# Mutating a minibinder against the PH domain of Ras-specific guanine nucleotide-releasing factor 1

The target is the PH domain of mouse Ras-specific guanine nucleotide-releasing factor 1.

Target sequence: DGTRKGYLSKRSADNPKWQTKWFALLQNLLFYFESDSSPRPSGLYLLEGSICKRAPSPKRGTSSKESGEKQQHYFTVNFSNDSQKTLELRTEDAKDCDEWVAAIARASY

Starting binder sequence: SLYKRAFNLAKQAREIGISRKAFKEVASKKKLSKRMRRLFKLIEEDLEYLDYLDEKSGGSSSSNN

Computed backbone of the complex, before any changes:
Amino acid sequence: DGTRKGYLSKRSADNPKWQTKWFALLQNLLFYFESDSSPRPSGLYLLEGSICKRAPSPKRGTSSKESGEKQQHYFTVNFSNDSQKTLELRTEDAKDCDEWVAAIARASY
Amino acid sequence: SLYKRAFNLAKQAREIGISRKAFKEVASKKKLSKRMRRLFKLIEEDLEYLDYLDEKSGGSSSSNN
Repeated sequence: DGTRKGYLSKRSADNPKWQTKWFALLQNLLFYFESDSSPRPSGLYLLEGSICKRAPSPKRGTSSKESGEKQQHYFTVNFSNDSQKTLELRTEDAKDCDEWVAAIARASY
Repeated sequence: SLYKRAFNLAKQAREIGISRKAFKEVASKKKLSKRMRRLFKLIEEDLEYLDYLDEKSGGSSSSNN
């Protein structure tokens, strides 16, 4: 309770490239690392007052339909302060997506 | 309370592999509110304390010093 970890792909509104990072949620602190073996974090998001919700696929980005019926499942985190741009996240597993949204929503409260 | 939250965070950090140095590095690079700086400092102290207890119980519990 209050923790969750796993790979997600992220991008911010000012960078169109998706980058896979290892995320670790501790209460309302969302750390991310380059990988699960990285010794130091690449960054931190403070989730207090944020809003996390499922999102549709971004407008006509290239989809990975080559892997059969598996598609990306998207969600976003909007922060309460103006200095943090919207964080876009995705994962290949729908249940993983729902669980992350629930975990982050609880953490933002 | 802030103390209880910091302790719980320190325990959880150890469980998922987030080190004391991770908190220190983020605090040095990210502008944190006064409240968050205090929380991070308490977490760092709790992690150091938990590491000490782990070393003490693992190495000295059978020692009669």

All structures and binding effects here are computed estimates that experiments would have to confirm.

## A6I/I16F/K29S

What is the expected effect of A6I/I16F/K29S on the starting design? It is expected to diminish binding greatly. Binder I16, in helix 1, originally rests against target L26, while binder A6 and K29 make no lasting contact. The mutant cannot be placed reliably on the target. Crowding by the larger ring at position 16 is plausible, but the other mutations may share the blame. The starting design remains the running best.

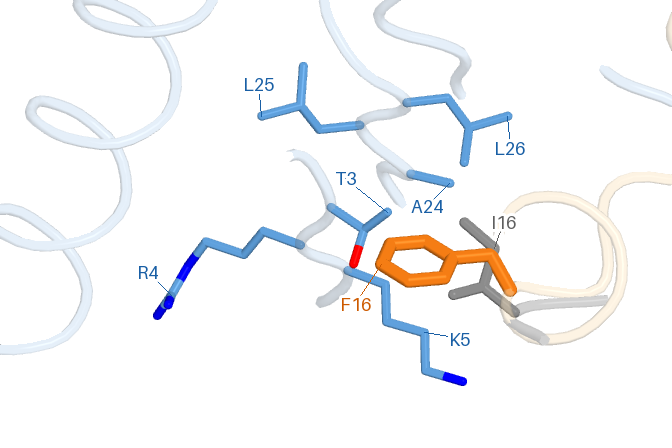
I16F laid onto the earlier design's pose near target K5, A24 and L26, with the old side chain gray, the new one orange and target residues blue. Dashes in these pictures mark polar contacts in a single prediction; some don't hold up in repeat predictions, and the text doesn't count them.

## F23Y

Could F23Y boost affinity for the target? No, predicted affinity falls sharply. Binder F23, in helix 2, lies against target F31, and with tyrosine there the binding mode becomes uncertain. The only addition is a hydroxyl, which suggests that this nonpolar spot offers a polar group nothing in exchange for the water it would shed.

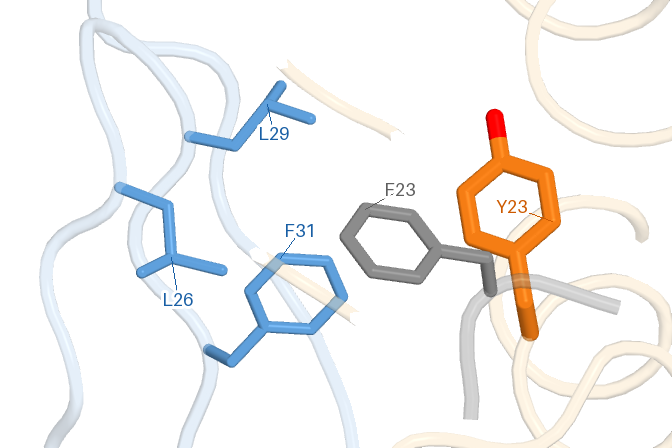
F23Y beside target L26, L29 and F31.

## N8A/E15N/L32R

Could N8A/E15N/L32R weaken the interaction? Yes, it is predicted to weaken it. Binder loop residue L32 only grazes target L46, whereas R32 hydrogen-bonds to the backbone of target L44. Meanwhile, binder K30 loses its contact with target L46. Binder position 8 still skims target Q27, and position 15 stays off the interface. The new hydrogen bond apparently fails to cover the combined cost of these mutations.

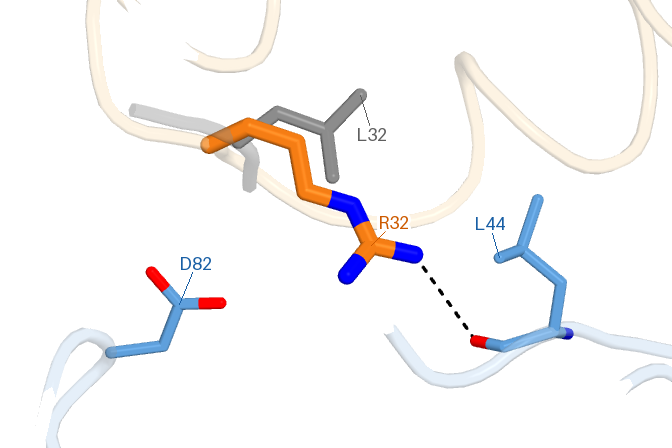
L32R near target L44 and D82, with the old binder laid onto the new pose.

## L9N

How is L9N expected to affect binding? It is expected to reduce it. Binder L9, in helix 1, nestles among target L26, Q27 and L29. Asparagine keeps only L29 of these and adds a hydrogen bond to target N28. The binder also shifts: its Q12 moves from target D1 and T3 to L26 and Q27, and its I18 trades target L26 for P41. A small amide seems a poor substitute for leucine's hydrophobic surface.

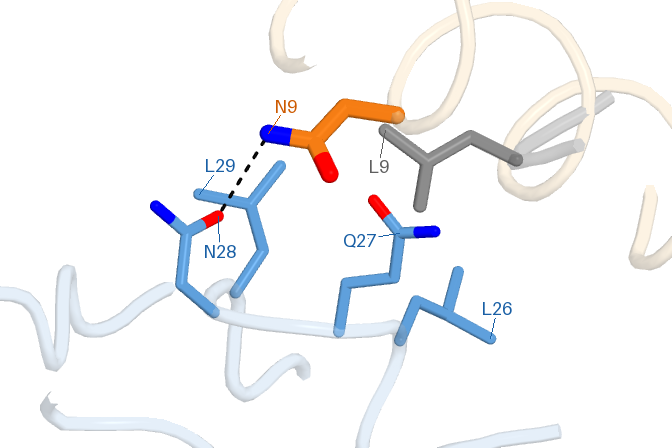
L9N with target L26, Q27, N28 and L29.

## A13Y

Could A13Y tighten binding? No, modelled binding is much weaker. Binder A13, in helix 1, just reaches target L26, and the tyrosine mutant has no dependable placement. A rigid ring with a polar tip may not fit the space above alanine, although that need not exclude every larger side chain.

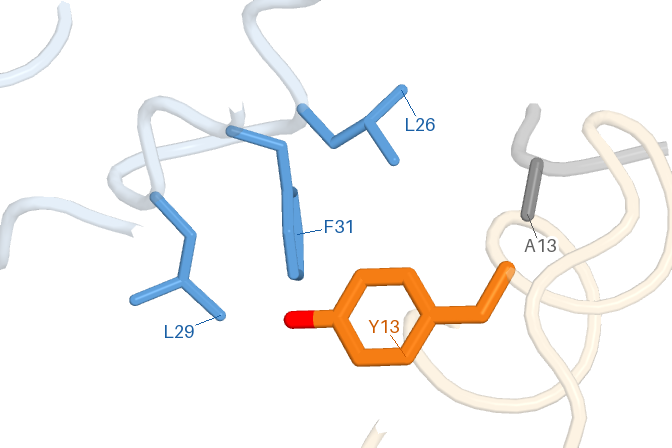
A13Y facing target L26, L29 and F31.

## I16K

Could I16K loosen the binder's hold? Yes, the predicted loss is large. The contact between binder I16 and target L26 is hydrophobic, and with lysine no convincing complex emerges. The likely problem is a charge brought against a nonpolar surface.

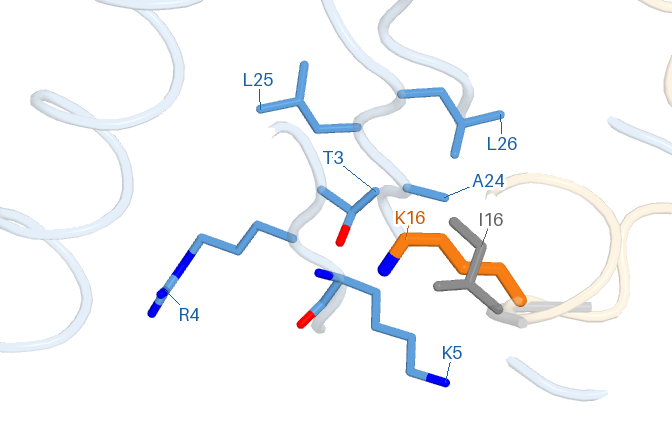
I16K laid onto the earlier design's pose, near target R4, K5, A24 and L26.

## L9F

What should L9F do to binding? It is expected to make little difference. Binder F9 keeps leucine's contacts with target L26, Q27 and L29 and extends to F31. The backbone of binder R5 gains a hydrogen bond to target Q27, binder L32 replaces K30 against target L46, and binder I18 leaves target L26. Gains and losses seem to cancel, and the running best keeps L9.

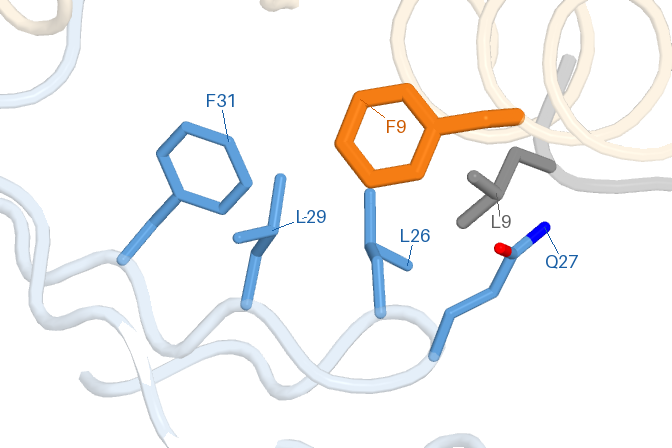
L9F among target L26, Q27, L29 and F31.

## F40D

Could F40D raise affinity? No, computed affinity drops steeply. Binder F40, in helix 3, covers target L29 and L44, but the aspartate mutant has no well-defined position on the target. A short, charged side chain probably leaves those leucines uncovered and is itself costly to bury.

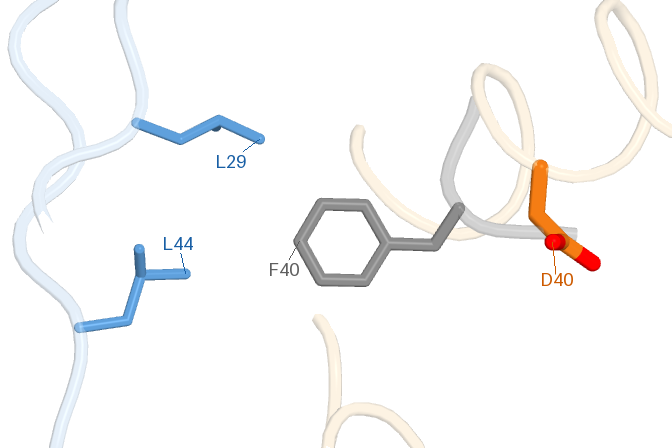
F40D laid onto the earlier design's pose, beside target L29 and L44.

## F40L

Could F40L weaken the interaction? Yes, it is predicted to weaken it greatly. Leucine preserves the hydrophobic character that binder F40 presents to target L29 and L44, yet the complex is again uncertain. Together with F40D, this suggests that the position needs the ring's reach or flat shape as well as a nonpolar surface.

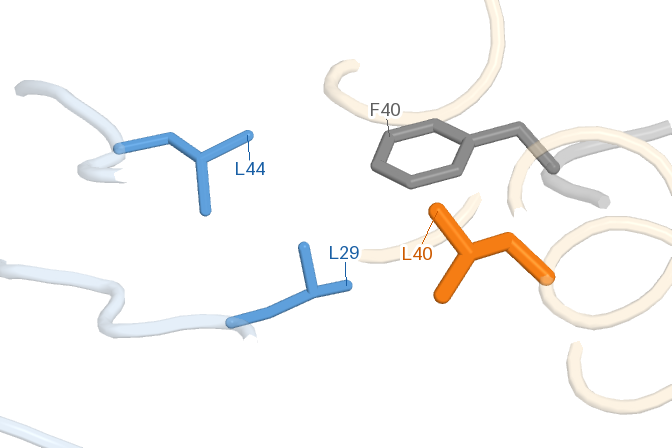
F40L next to target L29 and L44.

## L9M/A13P/R35F

What effect is expected from L9M/A13P/R35F? Binding is expected to be far weaker. In the running best, binder L9 meets target L26, Q27 and L29, while binder A13 and R35 brush target L26 and E48, respectively. The mutant yields no trustworthy arrangement to compare. Proline lacks the backbone hydrogen that a helix relies on and may distort helix 1, but its effect is not isolated.

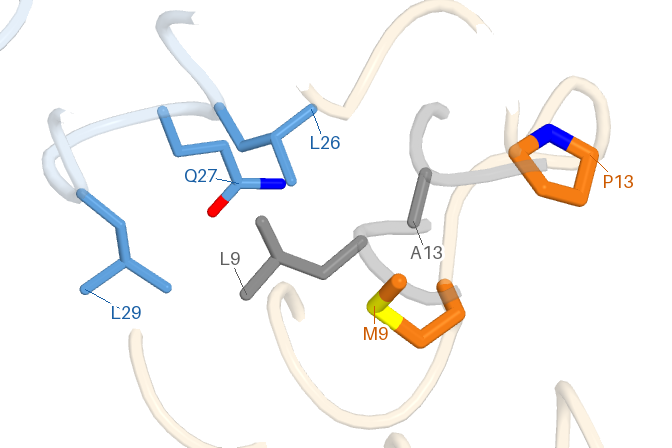
L9M and A13P laid onto the earlier design's pose, with target L26, Q27 and L29.

## K30Q

Could K30Q boost binding? Yes, it is predicted to do so. Binder K30, in the loop after helix 2, leans on target L44 and L46. Glutamine gives up L46 but stays against L44 and hydrogen-bonds to its backbone. Elsewhere, binder Q12 replaces I18 against target L26, binder V26 trades target L44 for G43, and binder A22 loses target P41. The benefit may come from the hydrogen bond or from removing a charge beside leucines. This mutant becomes the running best.

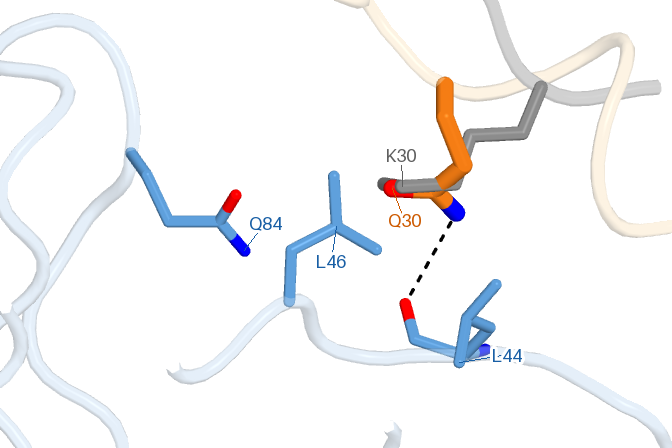
K30Q with target L44, L46 and Q84.

## L39F

Could L39F weaken binding? That is unlikely, as it is predicted to strengthen it. Binder L39, in helix 3, has no persistent target contact, whereas phenylalanine lightly meets target Q27 and N28. Binder V26 also regains target L44. These modest changes do not fully explain the gain. L39F joins K30Q in the running best.

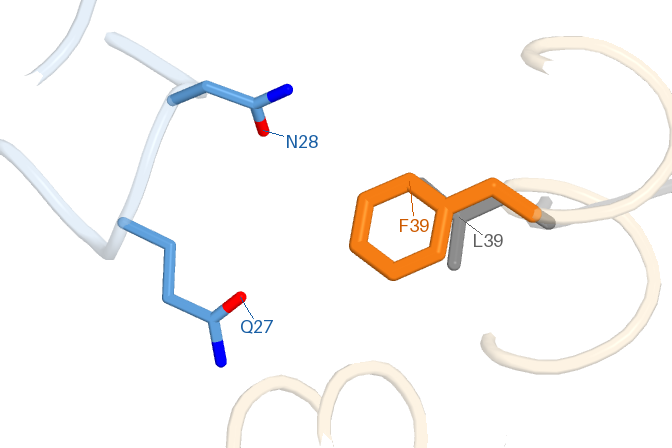
L39F near target Q27 and N28.

## Q30V/F39L/L47F

How should Q30V/F39L/L47F affect binding? It is expected to leave binding about the same. Binder V30 stays against target L44 without the hydrogen bond, the restored binder L39 only skims target N28, and binder position 47 remains out of contact. Neither Q30 nor F39 appears indispensable, though effects could offset one another here. The running best retains both.

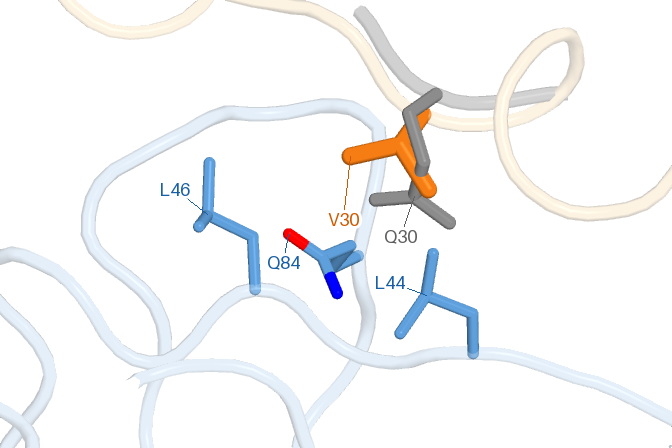
Q30V beside target L44, L46 and Q84.

## L9V/I18R/Q30R

Could L9V/I18R/Q30R improve affinity? No, predicted affinity is far lower. Binder loop residue I18 sits against target F31, F33 and P41, and binder Q30 against target L44, so the arginines bring charge to largely nonpolar sites. Valine also shortens the side chain facing target L26, Q27 and L29. Any of these could explain why the mutant finds no clear binding position.

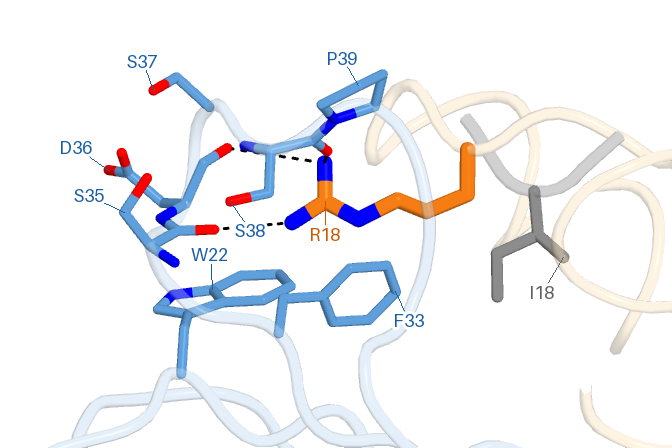
I18R near target W22, F33, D36 and P39.

## L9V/G17N/A27R

Could L9V/G17N/A27R impair the interaction? Yes, the modelled interaction is much weaker. Binder V9 keeps target L26 and Q27 but no longer reaches L29. Binder position 17 still grazes target P39, while R27 loses alanine's faint contact with target L44. Binder Q12 gains target T3, but binder R5 loses its backbone hydrogen bond to target Q27, and binder V26 leaves target P41 and G43. Helices 1 and 2 both seem less well seated, with no single mutation clearly responsible.

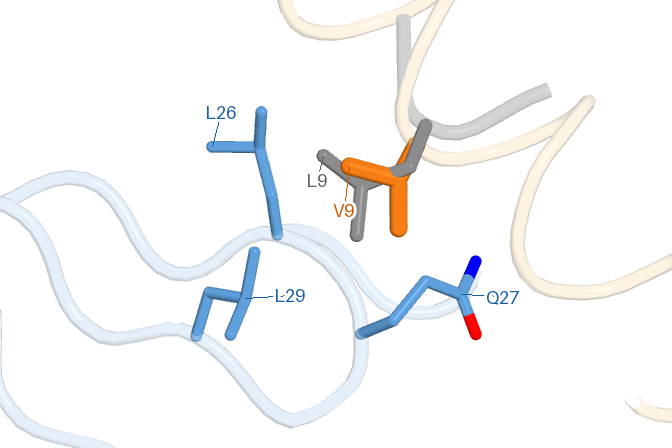
L9V with target L26, Q27 and L29.

## A13M/V26L/D46S

What is the expected effect of A13M/V26L/D46S? It is expected to enhance binding. Where binder A13 hardly reaches target L26, methionine presses against both L26 and F31. In helix 2, the binder's new L26 keeps valine's contacts with target P41, G43 and L44 and adds F31. Binder position 46 stays off the interface.

Fuller hydrophobic coverage of target F31 is a likely explanation, and flexible methionine may fit where tyrosine does not. No mutation can be credited alone, and all three enter the running best.

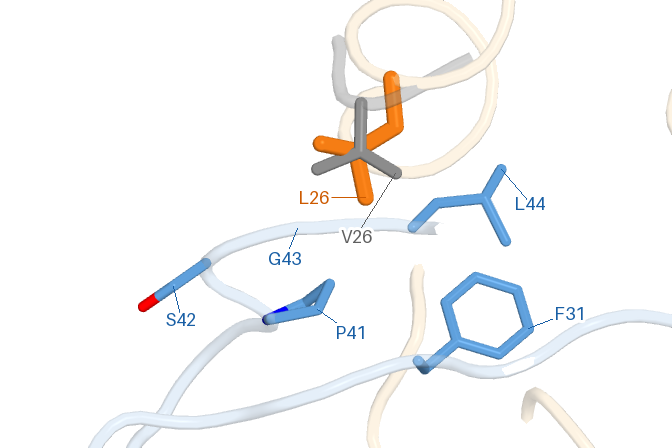
V26L among target F31, P41, G43 and L44.

## L9P

Could L9P strengthen binding? No, predicted binding falls a long way. Binder P9 keeps leucine's contact with target Q27 but loses target L26 and L29. Proline probably costs hydrophobic coverage and may also bend helix 1.

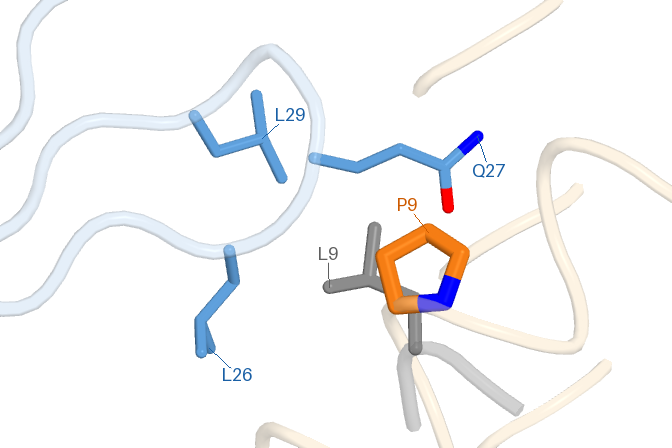
L9P facing target L26, Q27 and L29.

## F23M/Q30I/M36P

Could F23M/Q30I/M36P weaken the interaction? Probably not, since predicted binding stays similar. Binder M23 keeps target F31 and adds L44. Binder I30 loses the hydrogen bond but touches target L44 and Q84, and the backbone of binder K31 gains a hydrogen bond to target S83. In helix 3, binder P36 keeps target L46 but drops E48. The exchanges appear to balance, and the running best is unchanged.

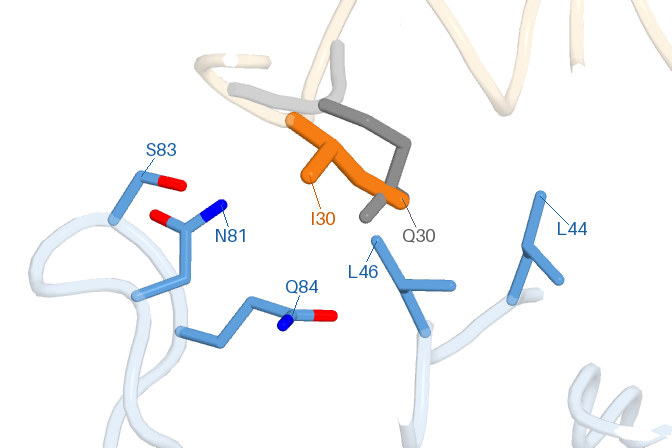
Q30I with target L44, L46, S83 and Q84.

## The best design and what this target wants

The best design overall carries A13M/V26L/K30Q/L39F/D46S. It is predicted to bind far better than the start, and its interface is modelled with confidence.

Final binder sequence: SLYKRAFNLAKQMREIGISRKAFKELASKQKLSKRMRRFFKLIEESLEYLDYLDEKSGGSSSSNN

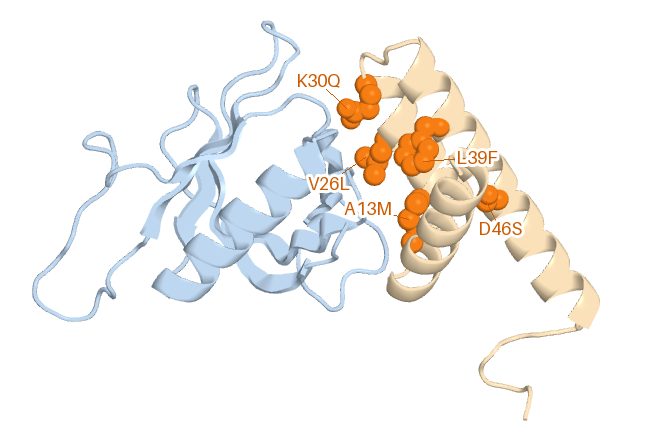
The whole final complex, with the target pale blue, the binder pale orange and the side chains that differ from the start as orange spheres.

The predictions favor close hydrophobic coverage of the target's strand residues L26, L29, F31, F33, L44 and L46, along with loop residue P41. In binder helix 1, that means leucine or phenylalanine at 9 and isoleucine at 16, followed by isoleucine at 18 in the loop. Methionine at 13 and leucine at 26, introduced together with D46S, close in on target F31. Binder position 23 also meets F31 and suits phenylalanine, with methionine tolerated in one combination. Position 40 favors phenylalanine, which covers target L29 and L46 in the final complex.

Around this core, the predictions favor an uncharged residue at binder position 30. Glutamine hydrogen-bonds to the backbone of target L44, while valine and isoleucine are tolerated alongside other mutations. Phenylalanine at 39 helps despite its light contact. The final model also includes a backbone hydrogen bond from binder R5 to target Q27 and a salt bridge from binder R35 to target E48, though neither is tested alone.

The predictions argue against polar or charged groups in the hydrophobic core, as in L9N, I16K, F23Y and F40D. They also disfavor proline at binder position 9, tyrosine at 13 and the smaller leucine at 40. A new hydrogen bond is no guarantee of better predicted binding when hydrophobic contact is lost along the way.